Single mutations in a nanobody designed against a Methanosphaera DUF4268 protein

The target was a DUF4268 domain-containing protein from Methanosphaera.

Target sequence, possibly one domain of the protein: MKLSNVKKSLAHLSLKINTQKKHILTQIWIKNNNELFEYLFTNKETIEEELGFELFWRNKENNKSSTIGIRRNIDSIKKDNWDEYIKWHIDMGEKFNKVFTPIIKEFENEHC

Starting nanobody, numbered sequentially along the chain: QVQLQESGGGLVQPGGSLRLSCAASGFTSPLFPMRWYRQAPGEEREFVAFISWSEITINYADSVKGRFTISRDNGKNTLYLQMNSLKPEDTAVYFCVAKGLLRPDSWGQGTQVTVSS

The two are predicted to dock like this:
């Protein structure tokens, strides 16, 4: 899922389901851009206050990409729960877009 | 430079209501969460209410929940605090606070609220 009016080469929104590890997640994926990650991380407290929950912050642990997001454990992979997981992804995706898109655009304007 | 100006304070009887406003100017972007704090004489500043710029998150101090409502009008860059069922312990100077990205907090001058018979 693309962030509105953000260059895809900087970052994008990622919505995932992992049935083997029994979780769903919403994250910002940053391709090889330490300056963007540091910009966001310096504003971590403000971003988490804006969203109302804590995020994981992973910077280039195994390669050149970074991720910022939230994971939700799922107790069951029954079909009856799929509507709830889709709703969670939609709601969380909207929240992430509302918060991260304008911040990333301010970064783009300052770091052409 | 960012400037915040509070208004709407005054003297009111217990059980009464007031609506505080905070006009914000000098911001170059709307990306600033906003808060109300208050300070009674001889006391430390106390958090009252928080609203995020996206309005996703709104929080209140336990002492004001159910009585106070924070809101904002981003078109006017104005923060509001509706205070109902006021008690003498709500007497304080009320401050508007804003924090932009990578910026120190900006504070208003405060507006006095006095709840007394």
């Amino acid at each position: 899922m693309k962030l509105s009016n953000v260059k895809k080469s900087l970052a994008h929104l990622s919505l995932k389901i992992n049935t083997q590890k029994k979780h769903i997640l919403t994250q910002i994926w940053i391709k090889n851009n330490n300056e963007l990650f540091e910009y966001l991380f310096t504003n971590k407290e403000t971003i988490e206050e804006e969203l109302g929950f804590e995020l994981f912050w992973r910077n280039k642990e195994n390669n050149k990409s970074s991720t910022i997001g939230i994971r939700r454990n799922i107790d069951s992979i029954k079909k009856d729960n799929w509507d709830e997981y889709i709703k969670w992804h939609i709601d969380m995706g909207e929240k992430f877009n509302k918060v991260f898109t304008p911040i990333i655009k301010e970064f783009e304007n300052e770091h052409c | 430079q960012v400037q915040l100006q509070e208004s709407g304070g005054g003297l009111v009887q217990p059980g009464g209501s007031l609506r505080l406003s905070c006009a914000a100017s000098g911001f170059t972007s709307p990306l600033f969460p906003m808060r109300w704090y208050r300070q009674a004489p001889g006391e430390e500043r106390e958090f009252v209410a928080f609203i995020s710029w996206s309005e996703i998150t709104i929080n209140y101090a336990d002492s004001v929940k159910g009585r106070f409502t924070i809101s904002r009008d981003n078109g006017k860059n104005t923060l509001y605090l509706q205070m109902n069922s006021l008690k003498p312990e709500d007497t304080a100077v009320y401050f508007c606070v804003a924090k932009g990205l990578l910026r120190p907090d900006s504070w208003g001058q405060g507006t006095q609220v006095t709840v007394s018979s």

All structures and binding effects here were predicted by a model, and experiments might show something different.

Round 1 made the nanobody mutation I56V in CDR2, where the isoleucine lay against target K95 and K98. Predicted affinity was about unchanged, and the starting nanobody remained the working design. Valine reached both lysines, suggesting that the extra carbon was dispensable. Nearby, binder S52 gained a hydrogen bond to target E50, and binder T57 lost its packing against target G52.

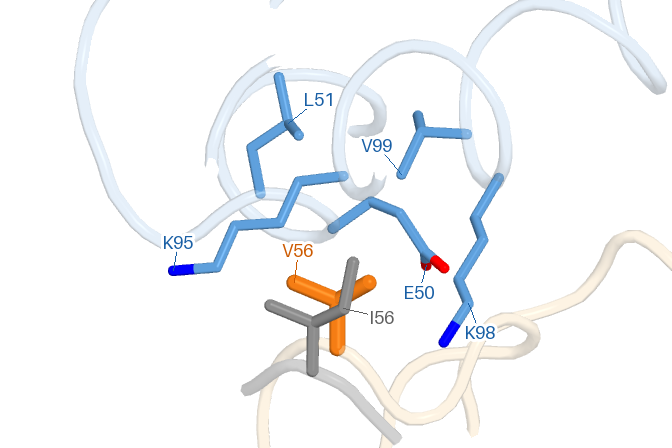
I56V, with the old side chain in gray, the new one in orange, and target residues including K95 and K98 in blue. In every panel, a dashed line is a polar contact in that particular model; only those that persist from model to model count as bonds in the text.

Round 2 tested L102I in CDR3. The leucine touched target Y39, T42 and N43 and made a backbone hydrogen bond to N43. Computed binding went down. The variant could not be placed reliably, but branching nearer the backbone may have fitted this helical surface less well.

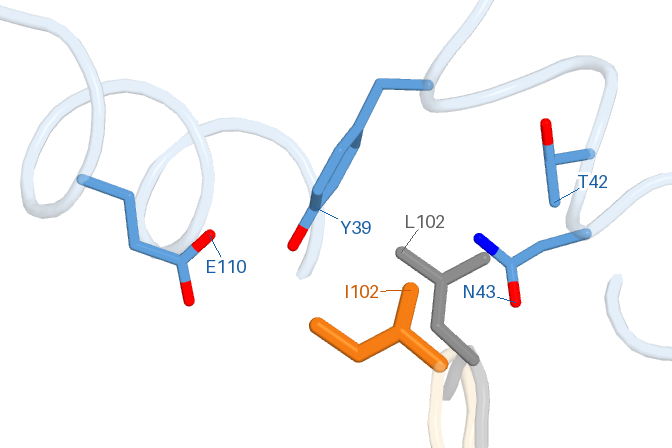
L102I beside target Y39, T42 and N43.

Round 3 introduced I56Q at the contact with target K95 and K98. The variant was predicted to bind more weakly. Its pose was uncertain, though a polar amide was plausibly a poorer partner for the hydrocarbon stems of the lysines.

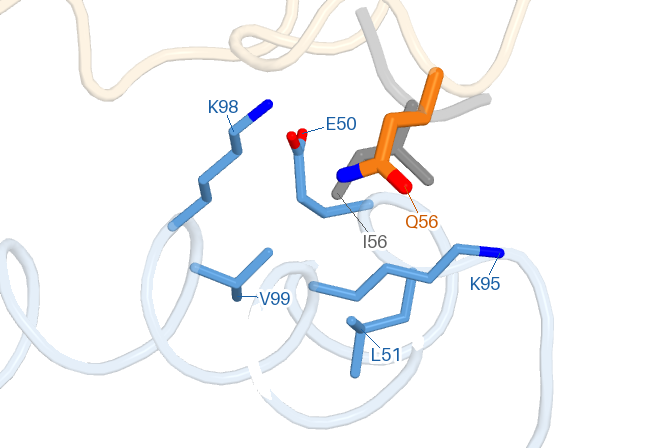
I56Q with target K95, K98 and their neighbors.

In round 4, G100P replaced a CDR3 glycine that had no stable contact with the target. Predicted affinity rose, and the mutation entered the working design. Proline made no stable contact either, and binder T57 lost its packing against target G52, so contacts did not explain the gain. The ring may have stiffened the loop in a shape suited to binding.

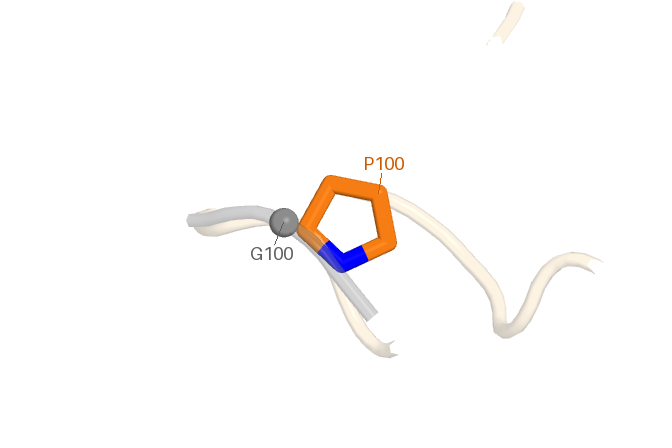
G100P, with no target residue near enough to draw.

Round 5 tried S29G in CDR1, where the serine hydrogen-bonded to target E106. Computed binding went down. Glycine held no lasting contact, binder L31 lost target I103, and binder W53 gained target T46 while losing P102 and a hydrogen bond to E50. The missing hydroxyl and a looser loop could both have contributed.

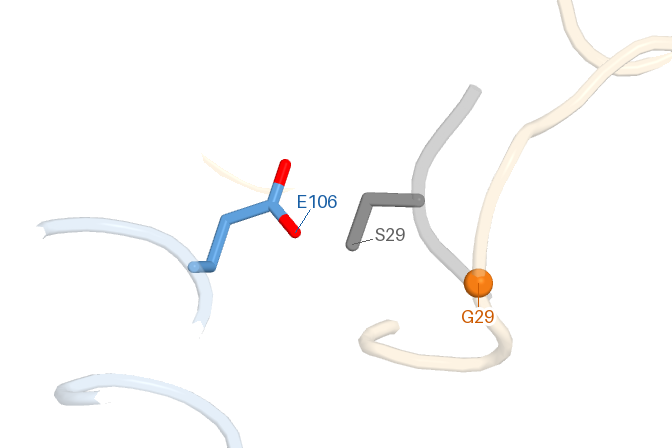
S29G next to target E106.

Round 6 made R35T at a CDR1 arginine that formed a salt bridge with target E49. Predicted affinity fell. Threonine, short and uncharged, did not engage the target consistently, and the loss of arginine's pairing with the glutamate was the likely cost.

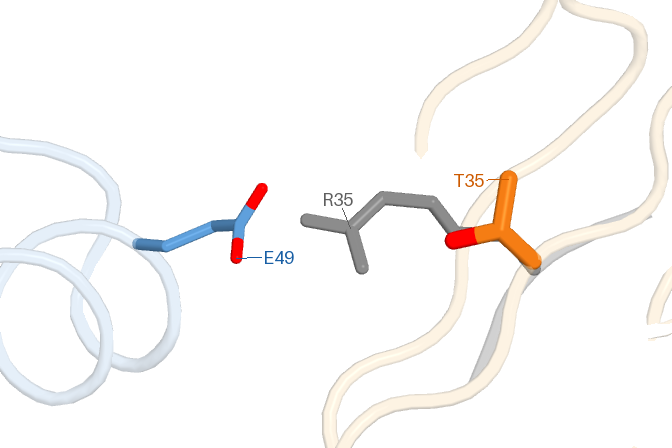
R35T with target E49.

Round 7 placed L101P in CDR3, where the leucine rested on target N43, T46 and I103. The variant was predicted to bind far more weakly, and no dependable pose emerged. Proline probably sacrificed the leucine's close nonpolar fit and, directly after P100, may also have distorted the loop.

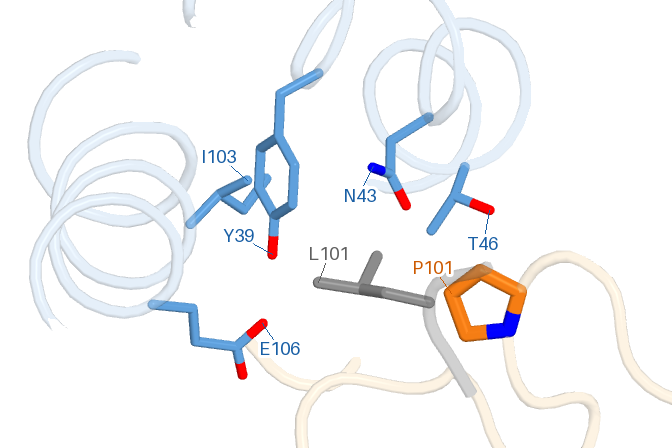
L101P among target residues including N43, T46 and I103.

Round 8 returned to the salt bridge with target E49 through R35K. Computed binding went down. Lysine still formed the bridge, so the contacts alone did not account for the result. Arginine's reach and flat guanidinium group may have mattered in addition to its charge.

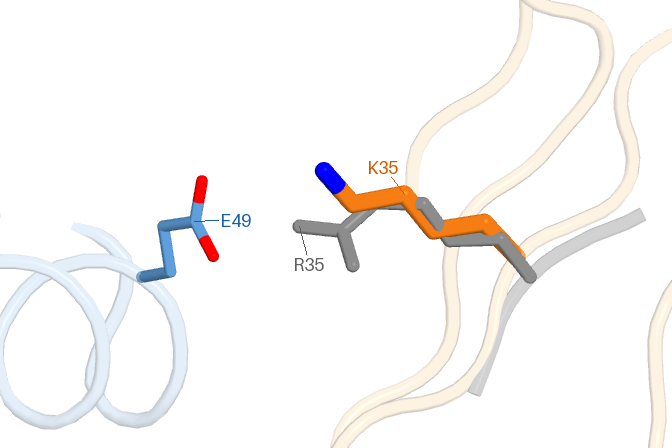
R35K with target E49.

In round 9, F50W altered the CDR2 phenylalanine that lay against target E49. Predicted affinity fell sharply. The modelled complex was too uncertain to interpret, but the larger indole may have lacked room.

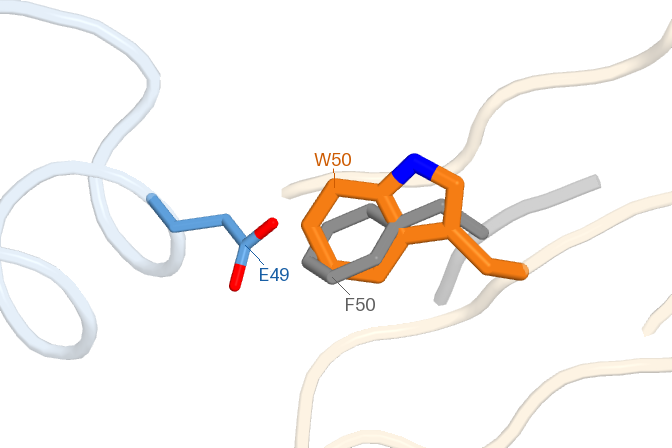
F50W beside target E49.

Round 10 tested W53K in CDR2. In the working design, the tryptophan contacted target E50, K98, V99, P102 and I103 and made hydrogen bonds to E50, including through the backbone. Computed binding went down steeply, with no trustworthy pose. A flexible, charged side chain was probably a poor substitute for an aromatic ring on this largely nonpolar patch.

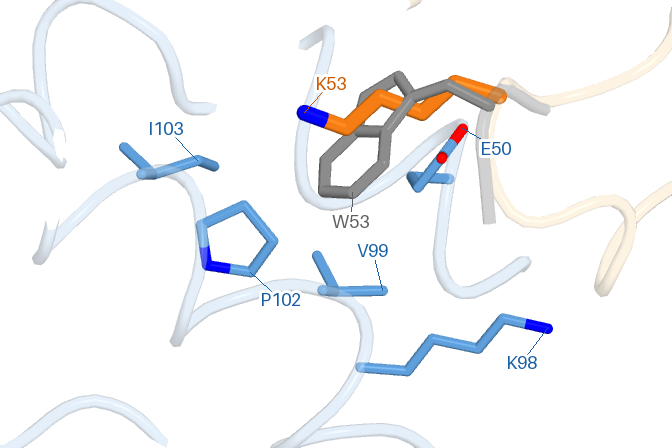
W53K with target E50, K98, V99, P102 and I103.

Round 11 introduced L101Y at the CDR3 leucine touching target N43, T46 and I103. This variant was predicted to bind much more weakly, and its placement was unresolved. Together with the proline result, this suggested a site suited to the size and shape of leucine.

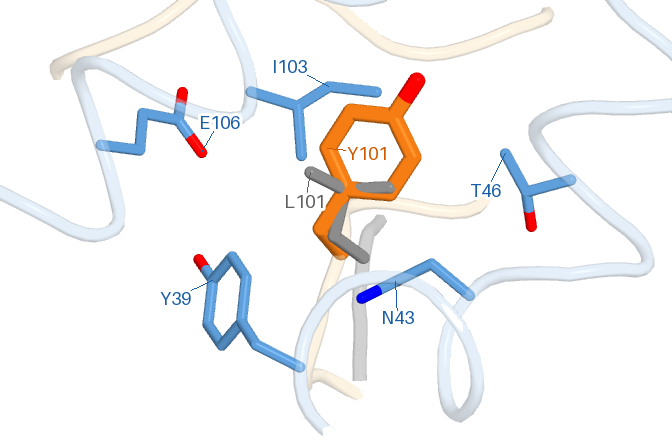
L101Y near target N43, T46 and I103.

Round 12 made F50Y, adding a hydroxyl to the ring that met target E49. Predicted affinity fell by a wide margin, and the new contacts could not be assigned. Both substitutions here enlarged the side chain, consistent with a tight space around the phenylalanine.

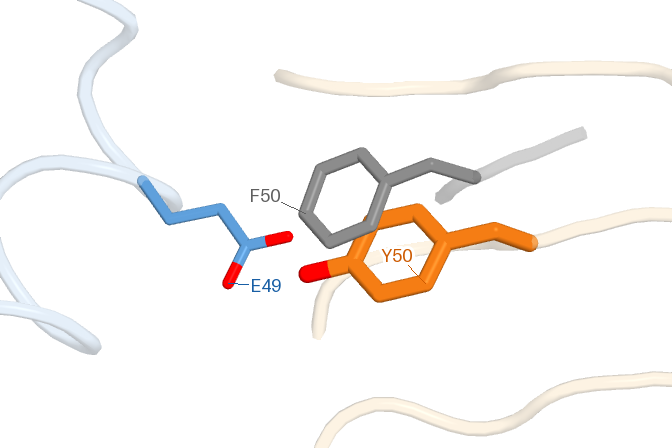
F50Y beside target E49.

In round 13, S52R replaced a small CDR2 residue that sat against target E50. Computed binding went down sharply, and the variant had no reliable pose of its own. Although the neighboring target surface was acidic, arginine's bulk probably outweighed any charge attraction.

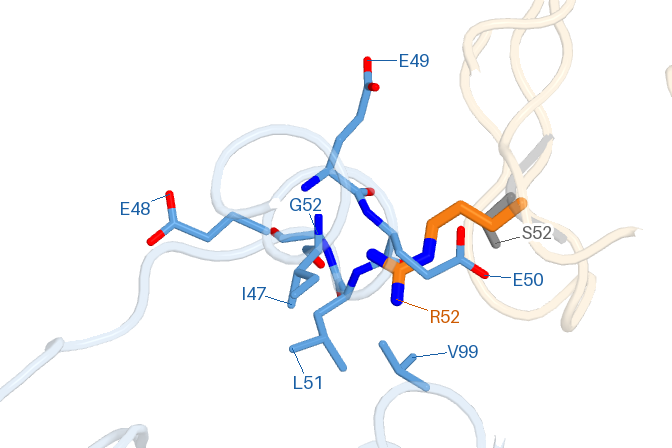
S52R laid onto the working design's pose, with target residues including E48, E49 and E50.

Round 14 tried I56D at the isoleucine lying along target K95 and K98. The variant was predicted to bind more weakly. Aspartate formed a salt bridge with K98 but gave up the packing on both lysines, while binder L31 lost target E106 and binder W53 lost target P102. As with glutamine, a polar group appeared to be worth less here than nonpolar contact.

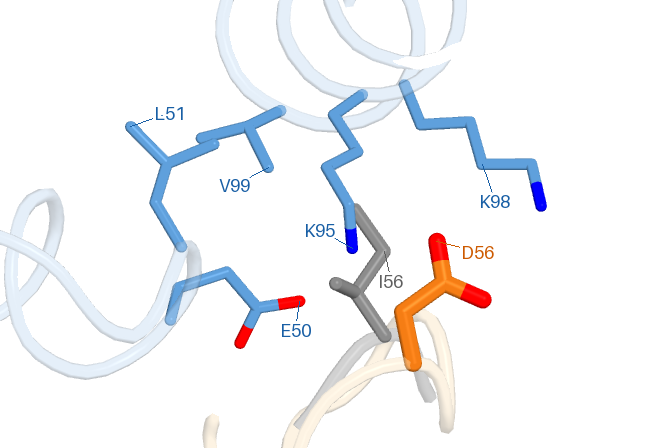
I56D with target K95, K98 and surrounding residues.

Round 15 made W53F at the tryptophan that hydrogen-bonded to target E50 and also covered K98, V99, P102 and I103. Computed binding went up, and the mutation joined G100P in the working design. Phenylalanine kept the backbone hydrogen bond and the packing on E50, V99 and I103, but lost the other contacts. The smaller footprint did not itself explain the gain; a compact aromatic ring may simply have seated more comfortably.

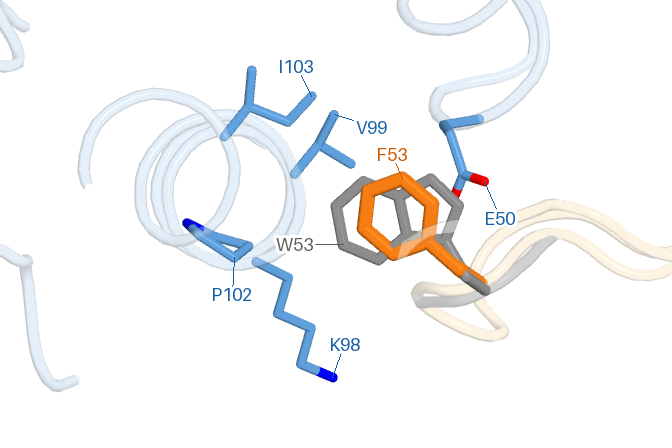
W53F with target E50, K98, V99, P102 and I103.

Round 16 tested S52A at the CDR2 serine, which by then both touched and hydrogen-bonded to target E50. The variant was predicted to bind more tightly and became the working design. Alanine retained the packing without the hydrogen bond. A methyl group may have suited this confined spot while avoiding the cost of stripping water from a hydroxyl.

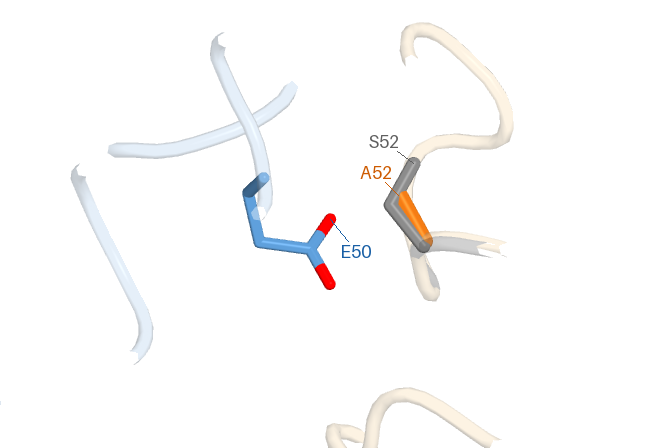
S52A next to target E50.

Round 17 repeated I56V in the updated background, where the isoleucine still contacted target K95 and K98. Predicted affinity stayed about level, and the working design kept I56. Valine touched both lysines and target L51, and binder S54 gained contact with target V99. Either branched nonpolar residue seemed adequate.

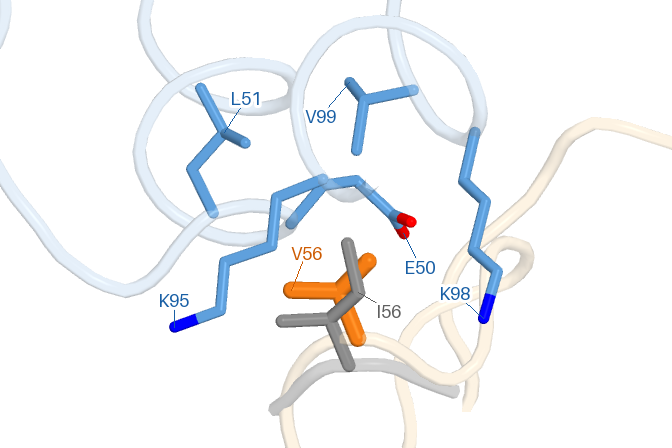
I56V with target residues including L51, K95 and K98.

The best design carried G100P, W53F and S52A. It had a confidently modelled interface and was predicted to bind far more tightly than the starting nanobody.

Final sequence: QVQLQESGGGLVQPGGSLRLSCAASGFTSPLFPMRWYRQAPGEEREFVAFIAFSEITINYADSVKGRFTISRDNGKNTLYLQMNSLKPEDTAVYFCVAKPLLRPDSWGQGTQVTVSS

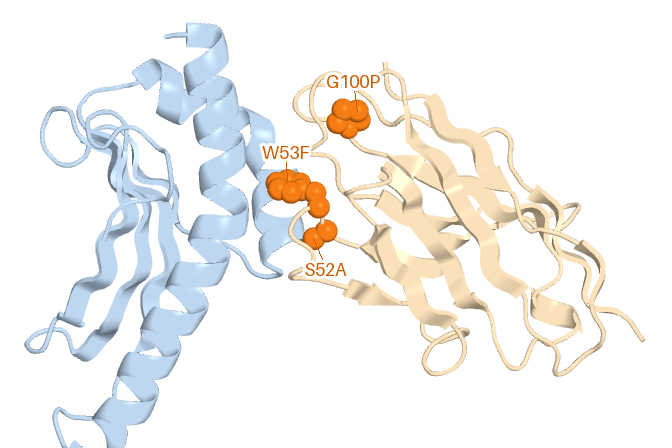
The final complex, with the target in pale blue, the nanobody in pale orange, and its A52, F53 and P100 side chains as orange spheres.

Overall, the predictions favored a close-fitting CDR2 around target E49 and E50. On the binder, that meant phenylalanine at position 50, a small residue at 52 with alanine preferred, an aromatic at 53 with phenylalanine preferred, and isoleucine or valine at 56 against target K95 and K98. In CDR1, they favored S29 for its hydrogen bond to target E106 and R35 for its salt bridge with target E49. In CDR3, they favored P100 followed by L101 and L102, with the leucines covering target Y39, T42, N43 and I103. Binder L31 and P33 added packing, and S54 and T57 added hydrogen bonds, although these positions were never varied.

The changes to avoid, judging by the largest predicted losses, were added bulk at binder positions 50 and 52, lysine at 53, and proline or tyrosine at 101. Smaller penalties followed polar residues at 56, glycine at 29, threonine or lysine at 35, and isoleucine at 102. Despite the target's many charged residues, none of the newly introduced charges helped, and the predictions favored compact nonpolar side chains alongside the existing arginine salt bridge.